# A minibinder for an Rrf2 family transcriptional regulator

The target is an Rrf2 family transcriptional regulator from unclassified Spirochaetota.

Target sequence: MKMPTKLRYGLRFMANIAEYYGRNELISISHIAEEEQISNKYLEQIISSFVKAGFIKGNRGKGGGYKLIKDPKKISIYDISSALGEDMTFVPCVRGVKNCYRKAKKRCAVGDFWHEMSDQVVDLMKNRSLNDLLVKN

Starting binder sequence: SKKEERLKLFKEESKEQVEEMERLAEAAMKAKTLEEFQQLMQQMFMMFFQELLFGKPEAEDAAMNRPADKRFDKEEKILEEVMEELVERYG

Every structure described here, and every gain, loss or lack of effect, is a computational estimate rather than a measurement.

## The nonpolar surface around target V110, F90 and F113

The first mutant combines L7F, L9Q, L86E and V87E. Binder L7 has no stable partner, L9 rests on target L133, and L86 and V87 cover target V110, with V87 also reaching R102. Predicted binding is much weaker, so the starting sequence remains the working design. No reliable bound arrangement emerges. Making several nonpolar contacts polar at once may cost too much hydrophobic burial.

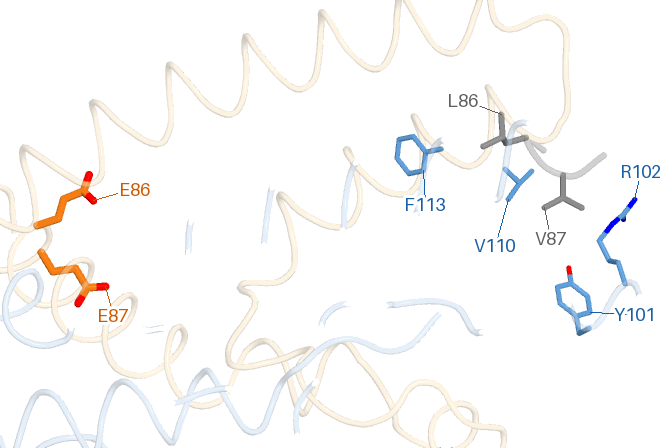
L86E and V87E, laid onto the earlier pose near target Y101, R102, V110 and F113, with old side chains gray, new ones orange and target residues blue. Here and below, any dashes link polar atoms that lie close in one sampled model; only those that persist from model to model count as bonds in the text.

Binder F49 sits among target P4, M88, F90 and V121. F49E comes with A59N, E80K and V87L, at positions beside target Q37, M1 and V110, respectively. The set is computed to be highly unfavorable, and the binder cannot be placed with confidence. Burying a carboxylate in a nonpolar pocket is a likely cause, though that change is not isolated.

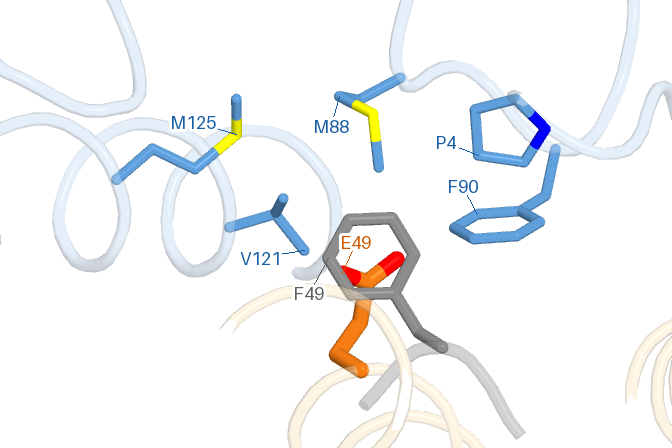
F49E among target P4, M88, F90, V121 and M125.

F10L, Q38P, D69S and E80Y replace residues that, in turn, lie on target R12, lie on F113, graze R8 and lie on M1. Together they are predicted to diminish binding. The new contacts are uncertain, but proline lacks a backbone amide hydrogen and could distort the binder's second helix where it meets the target.

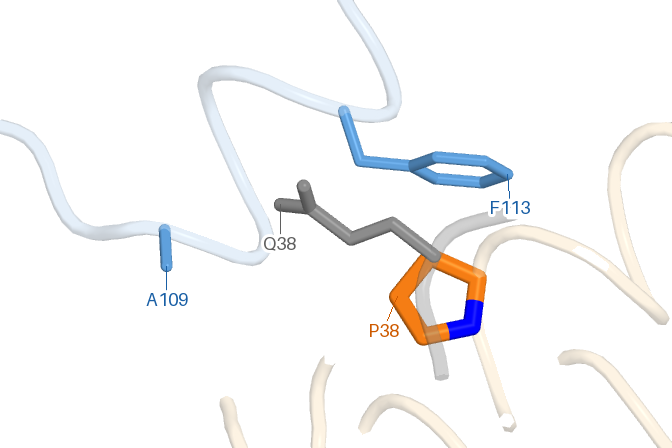
Q38P beside target A109 and F113.

F49M alters the residue in the target's F90 pocket, while K2L removes a positive charge near target R23 and E5D shortens a side chain touching target V135. Predicted binding is essentially unchanged, and the mutant is not kept. Binder M49 holds target P4, F90 and V121 but loses M88, and neither L2 nor D5 finds a lasting partner. A flexible nonpolar side chain appears tolerable in the pocket in this setting.

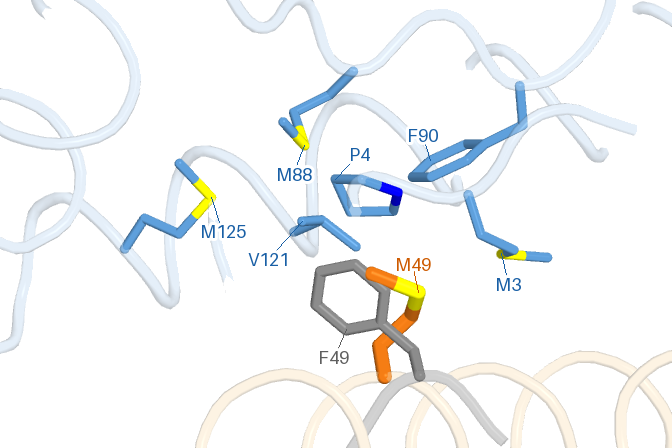
F49M with target M3, P4, M88, F90, V121 and M125.

## The target's N-terminal segment and the interface margins

The next changes are K2R, F48I, P57A and A59T. Binder K2 lies near target R23, F48 leans on target M3, P57 on target R12, and A59 brushes target Q37. The combination is predicted to be harmless, with no gain to carry forward. Binder I48, A57 and T59 make only glancing contact and R2 nothing steady. New packing elsewhere, including binder L52 against target R8, may compensate.

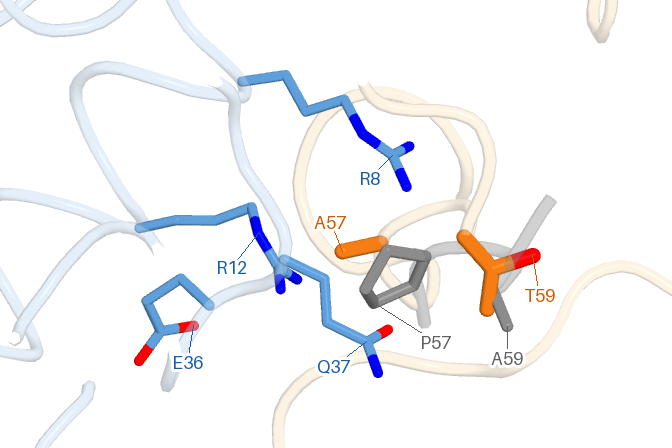
P57A and A59T near target R8, R12, E36 and Q37.

Binder L52 touches target M3 and makes a backbone hydrogen bond to target R8. L52V is joined by L79F, at a contact with target M1, and by E58R and E76D, at faint contacts with target Q37 and with M1 and M3. The computed effect is about neutral, and the working design stands. In a shifted pose, binder V52 lies against target R8 without the hydrogen bond, while F79 spans target M1, F113 and W114. The added aromatic packing may offset the losses.

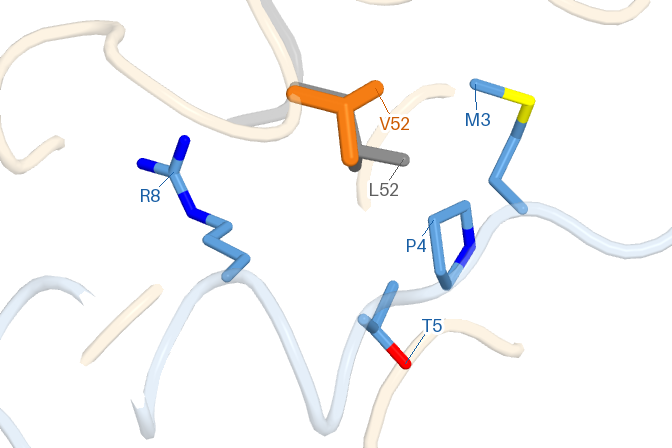
L52V beside target M3, P4, T5 and R8.

L7Y, L34I and Y90F affect the margins: binder L7 has no regular contact, L34 meets target A109, and Y90 skims target C108 and A109. Predicted binding stays about the same, and these changes are also left behind. The new side chains touch the target lightly at most, which probably explains their small influence.

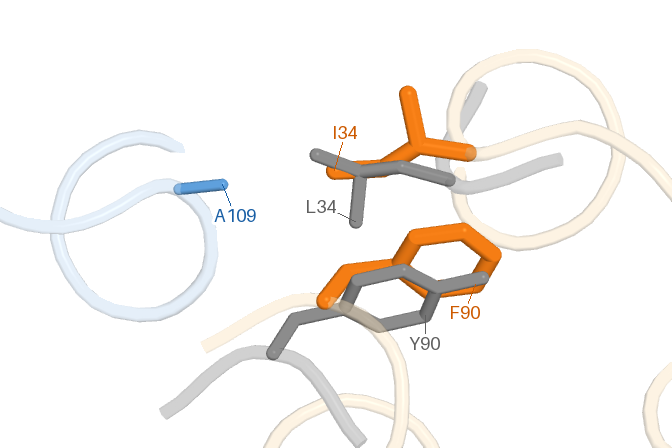
L34I and Y90F near target A109.

## The surface around target R8 and R12

Q42L, L52E, F54H and E80A arrive together. Binder Q42 lies on target M117 and hydrogen bonds to Q120, while binder L52, F54 and E80 touch target M3, I77 and M1, respectively. This mutant is predicted to be very harmful and yields no dependable complex. Although glutamate might seem to suit nearby target R8, losing hydrophobic side chains at both 52 and 54 may outweigh any attraction.

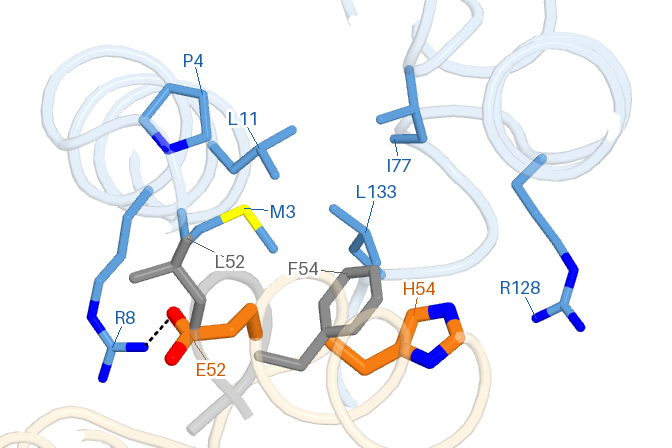
L52E and F54H with target M3, R8, L11 and I77 among their neighbors.

Binder F10 and P57 both press against target R12, and G91 just reaches target C108 and V110. With F10S, P57D and G91E, predicted binding is reduced. The pose is too uncertain to read, but serine and aspartate would offer little cover for the nonpolar stem of the target arginine.

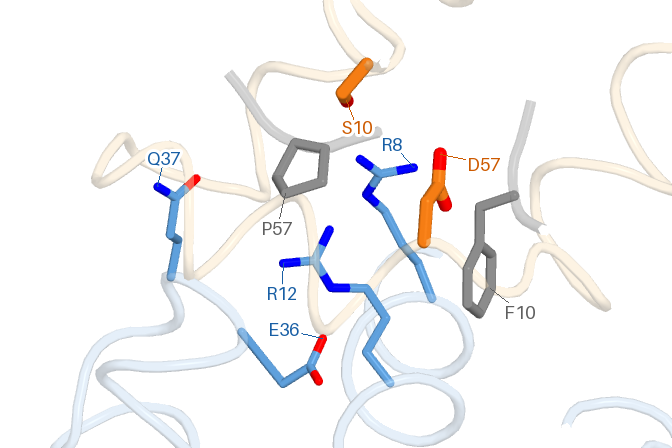
P57D and F10S, laid onto the earlier pose near target R8, R12, E36 and Q37.

P57D, at the contact with target R12, is next combined with L52Q, beside target M3 and R8, and R71E, at a position without a steady partner. The result is computed to be unfavorable, again without a trustworthy pose. Both mutants with a polar residue at 52 fare worse than the one with valine, suggesting that this position prefers a hydrocarbon side chain.

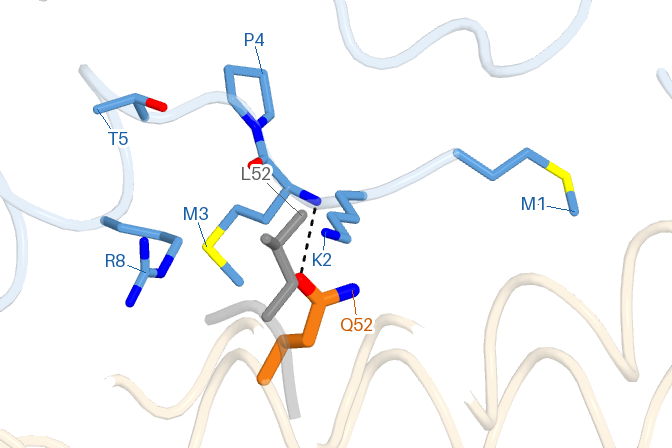
L52Q beside target M1 through T5 and R8.

L34I, P57D, D69I and E80W alter contacts with target A109, R12, R8 (a faint one) and M1, in that order. Predicted binding is weaker, leaving the starting sequence as the working design. No clear placement is available to explain the loss. P57D is common to three weakened mutants and might be repelled by target E36, but it never appears alone.

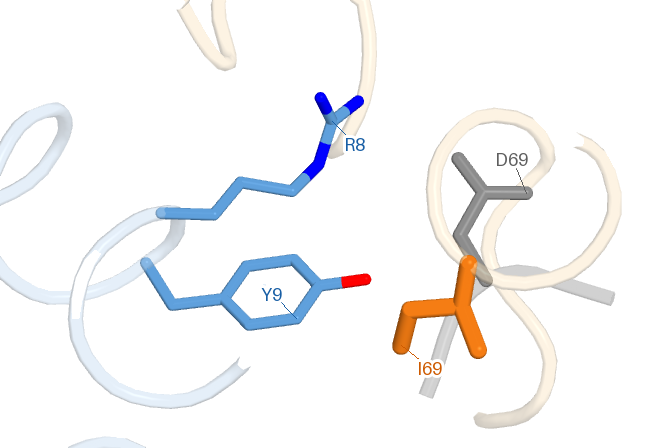
D69I, laid onto the earlier pose beside target R8 and Y9.

## The binder's loop and the helices on either side

Binder M41 lies on target F113 and W114, P57 meets target R12, and E60, in the loop after the second helix, has no stable contact. M41L, P57G and E60K are predicted to boost binding greatly, and all three enter the working design. The pose shifts: binder L41 keeps both aromatic partners, G57 loses steady contact, and K60 reaches target L133. Binder L53 also gains target M125, though L34 slips from target A109. Glycine's flexibility may let the binder resettle, and lysine may suit the vicinity of target D132, but their contributions cannot be separated.

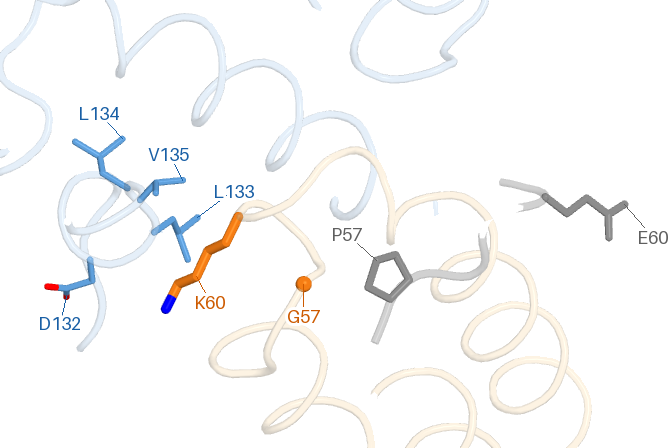
E60K and P57G near target D132, L133, L134 and V135, with the old binder laid onto the new pose.

On this background come Q38M, F49M, Q50E and R66K. Binder Q38 touches target F113, F49 fills the pocket of target M3, P4, M88, F90 and V121, Q50 grazes target L124, and R66 hydrogen bonds to target Q37. The mutant is predicted to be harmful and is dropped. Binder M38 keeps its contact, but M49 retains only target F90 and V121, E50 disengages, and K66 loses the hydrogen bond. Hydrogen bonds to target T5 and the M3 backbone also vanish. Since F49M is tolerated in an earlier mutant, the cost may depend on the new pose or the accompanying changes.

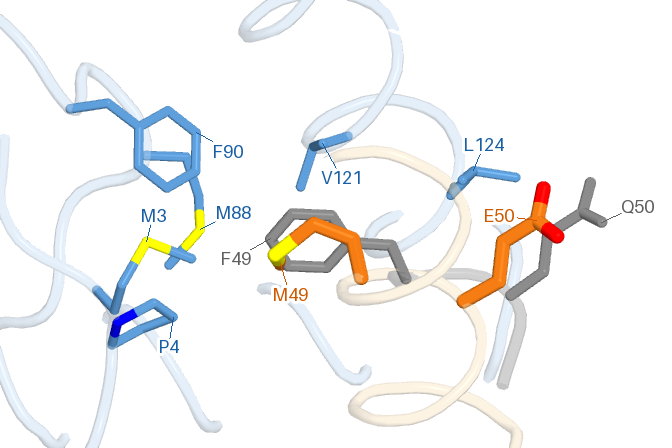
F49M and Q50E with target M3, P4, M88, F90, V121 and L124.

L41M and K60E restore the starting residues at contacts with target F113 and W114 and with L133. They come with E84K, on target M1, and L86F, on target V110, F113 and W114. Predicted binding is reduced, so the working design is retained. Binder M41, K84 and F86 keep the same partners, whereas E60 releases target L133 and N65 loses target R12 and E36. This points to a useful role for lysine at 60 without proving it.

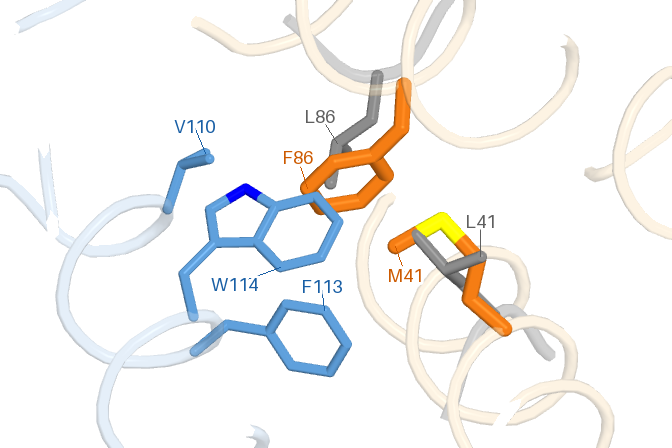
L86F and L41M against target V110, F113 and W114.

## The target surface from A109 to R128

The next mutant carries Q42R, F45I, L53I and R66K. Binder Q42 engages target M117 and Q120, F45 sits against target F90, W114 and M117, L53 covers target L124 and M125, and R66 bonds to target Q37. These changes are predicted to diminish binding sharply and are not adopted. With no credible bound structure, contacts cannot explain the loss or assign it to one change.

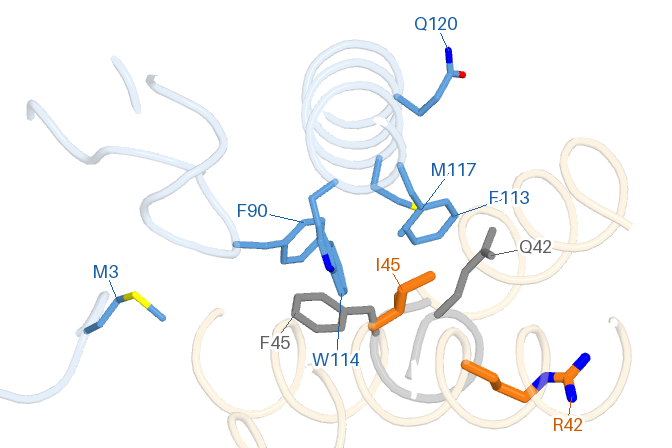
F45I and Q42R near target M3, F90, F113, W114, M117 and Q120.

L53I, at the contact with target L124 and M125, is then grouped with A62P, L86F and V87E. Binder A62 brushes target E35, L86 lies on target V110, F113 and W114, and V87 touches target M1 and Y101. Predicted binding is improved, and this becomes the working design. Binder I53 adds target I77 and R128, with a backbone hydrogen bond to the latter. Binder P62 settles on target E35, F86 keeps the leucine's partners, and E87 touches target M1 and hydrogen bonds to W114. Broader packing and an acceptor for the indole NH may both help. V87E also occurs in the much weaker first mutant, so its effect may depend on context, such as a nonpolar neighbor at 86.

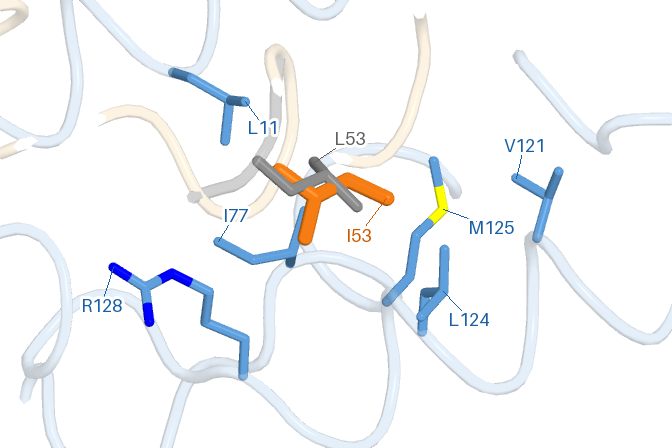
L53I among target L11, I77, V121, L124, M125 and R128.

Binder F45 now contacts target M3, F90, W114 and M117, F48 rests on target M3, and R66 only skims target Q37. Changing them by F45H, F48V and R66Q is computed to be strongly unfavorable, and none is kept. Binder H45 touches target M1, F90 and M117 but loses M3 and W114, while V48 and Q66 make marginal contact. A polar imidazole probably suits this hydrophobic site poorly, and the short valine may loosen it further.

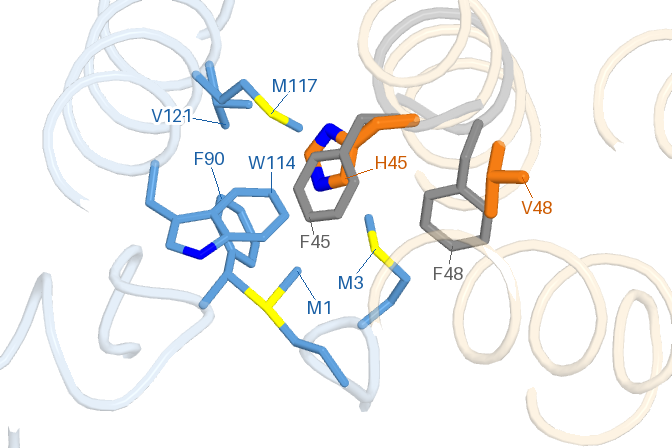
F45H and F48V with target M1, M3, F90, W114, M117 and V121.

L34M and Y90F alter light contacts with target A109 and V110. With them come Q42R, where glutamine touches target F113 and M117 and bonds to Q120, and F45I, in the site lined by target M3, F90, W114 and M117. The set is predicted to be helpful and is kept. Binder M34 packs against target A109 and V110, R42 trades the hydrogen bond for a salt bridge with target E116, and I45 retains every partner except target M3. The binder's F90 stays peripheral. Methionine's reach and the charge pair may account for the gain, although Q42R and F45I also appear together in a much weaker mutant, so their surroundings evidently matter.

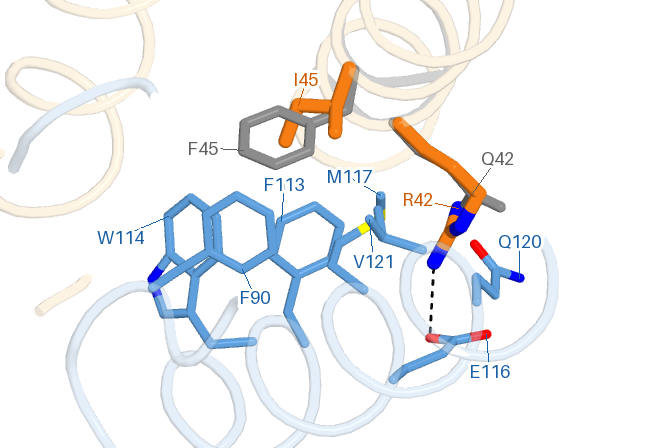
F45I and Q42R with target F90, F113, W114, E116, M117, Q120 and V121.

## The whole interface

This last working design is the best overall, with a confidently modelled interface and much stronger predicted binding than the start. It carries L34M, M41L, Q42R, F45I, L53I, P57G, E60K, A62P, L86F, V87E and Y90F.

Final binder sequence: SKKEERLKLFKEESKEQVEEMERLAEAAMKAKTMEEFQQLLRQMIMMFFQELIFGKGEAKDPAMNRPADKRFDKEEKILEEVMEEFEERFG

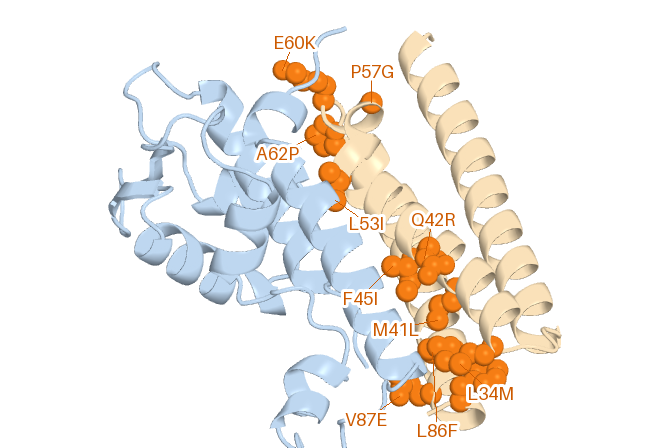
The final complex, with the target pale blue, the binder pale orange and side chains that differ from the start as orange spheres.

The predictions favor a hydrophobic face along the binder's second helix. Positions 41 and 45 cover target F113, W114 and M117 between them, phenylalanine at 49 fills the pocket around target F90, and aliphatic residues at 52 and 53 extend the packing from target R8 to M125. Nonpolar side chains at binder 34 and 86 cover target V110.

Around this core, the favored design has glycine at 57, lysine at 60 and well-matched polar groups. Binder R42 pairs with target E116, binder E87 with target W114, and binder D69, D73 and E76 with target R8, while binder N65 and R66 hydrogen bond to target E36 and Q37.

The predictions disfavor mutants with polar or charged residues at binder 45, 49, 52, 54 or 86, proline at 38, or aspartate at 57. Because every mutant contains several changes, these preferences are inferences from combinations, and the same change can fare differently beside different neighbors.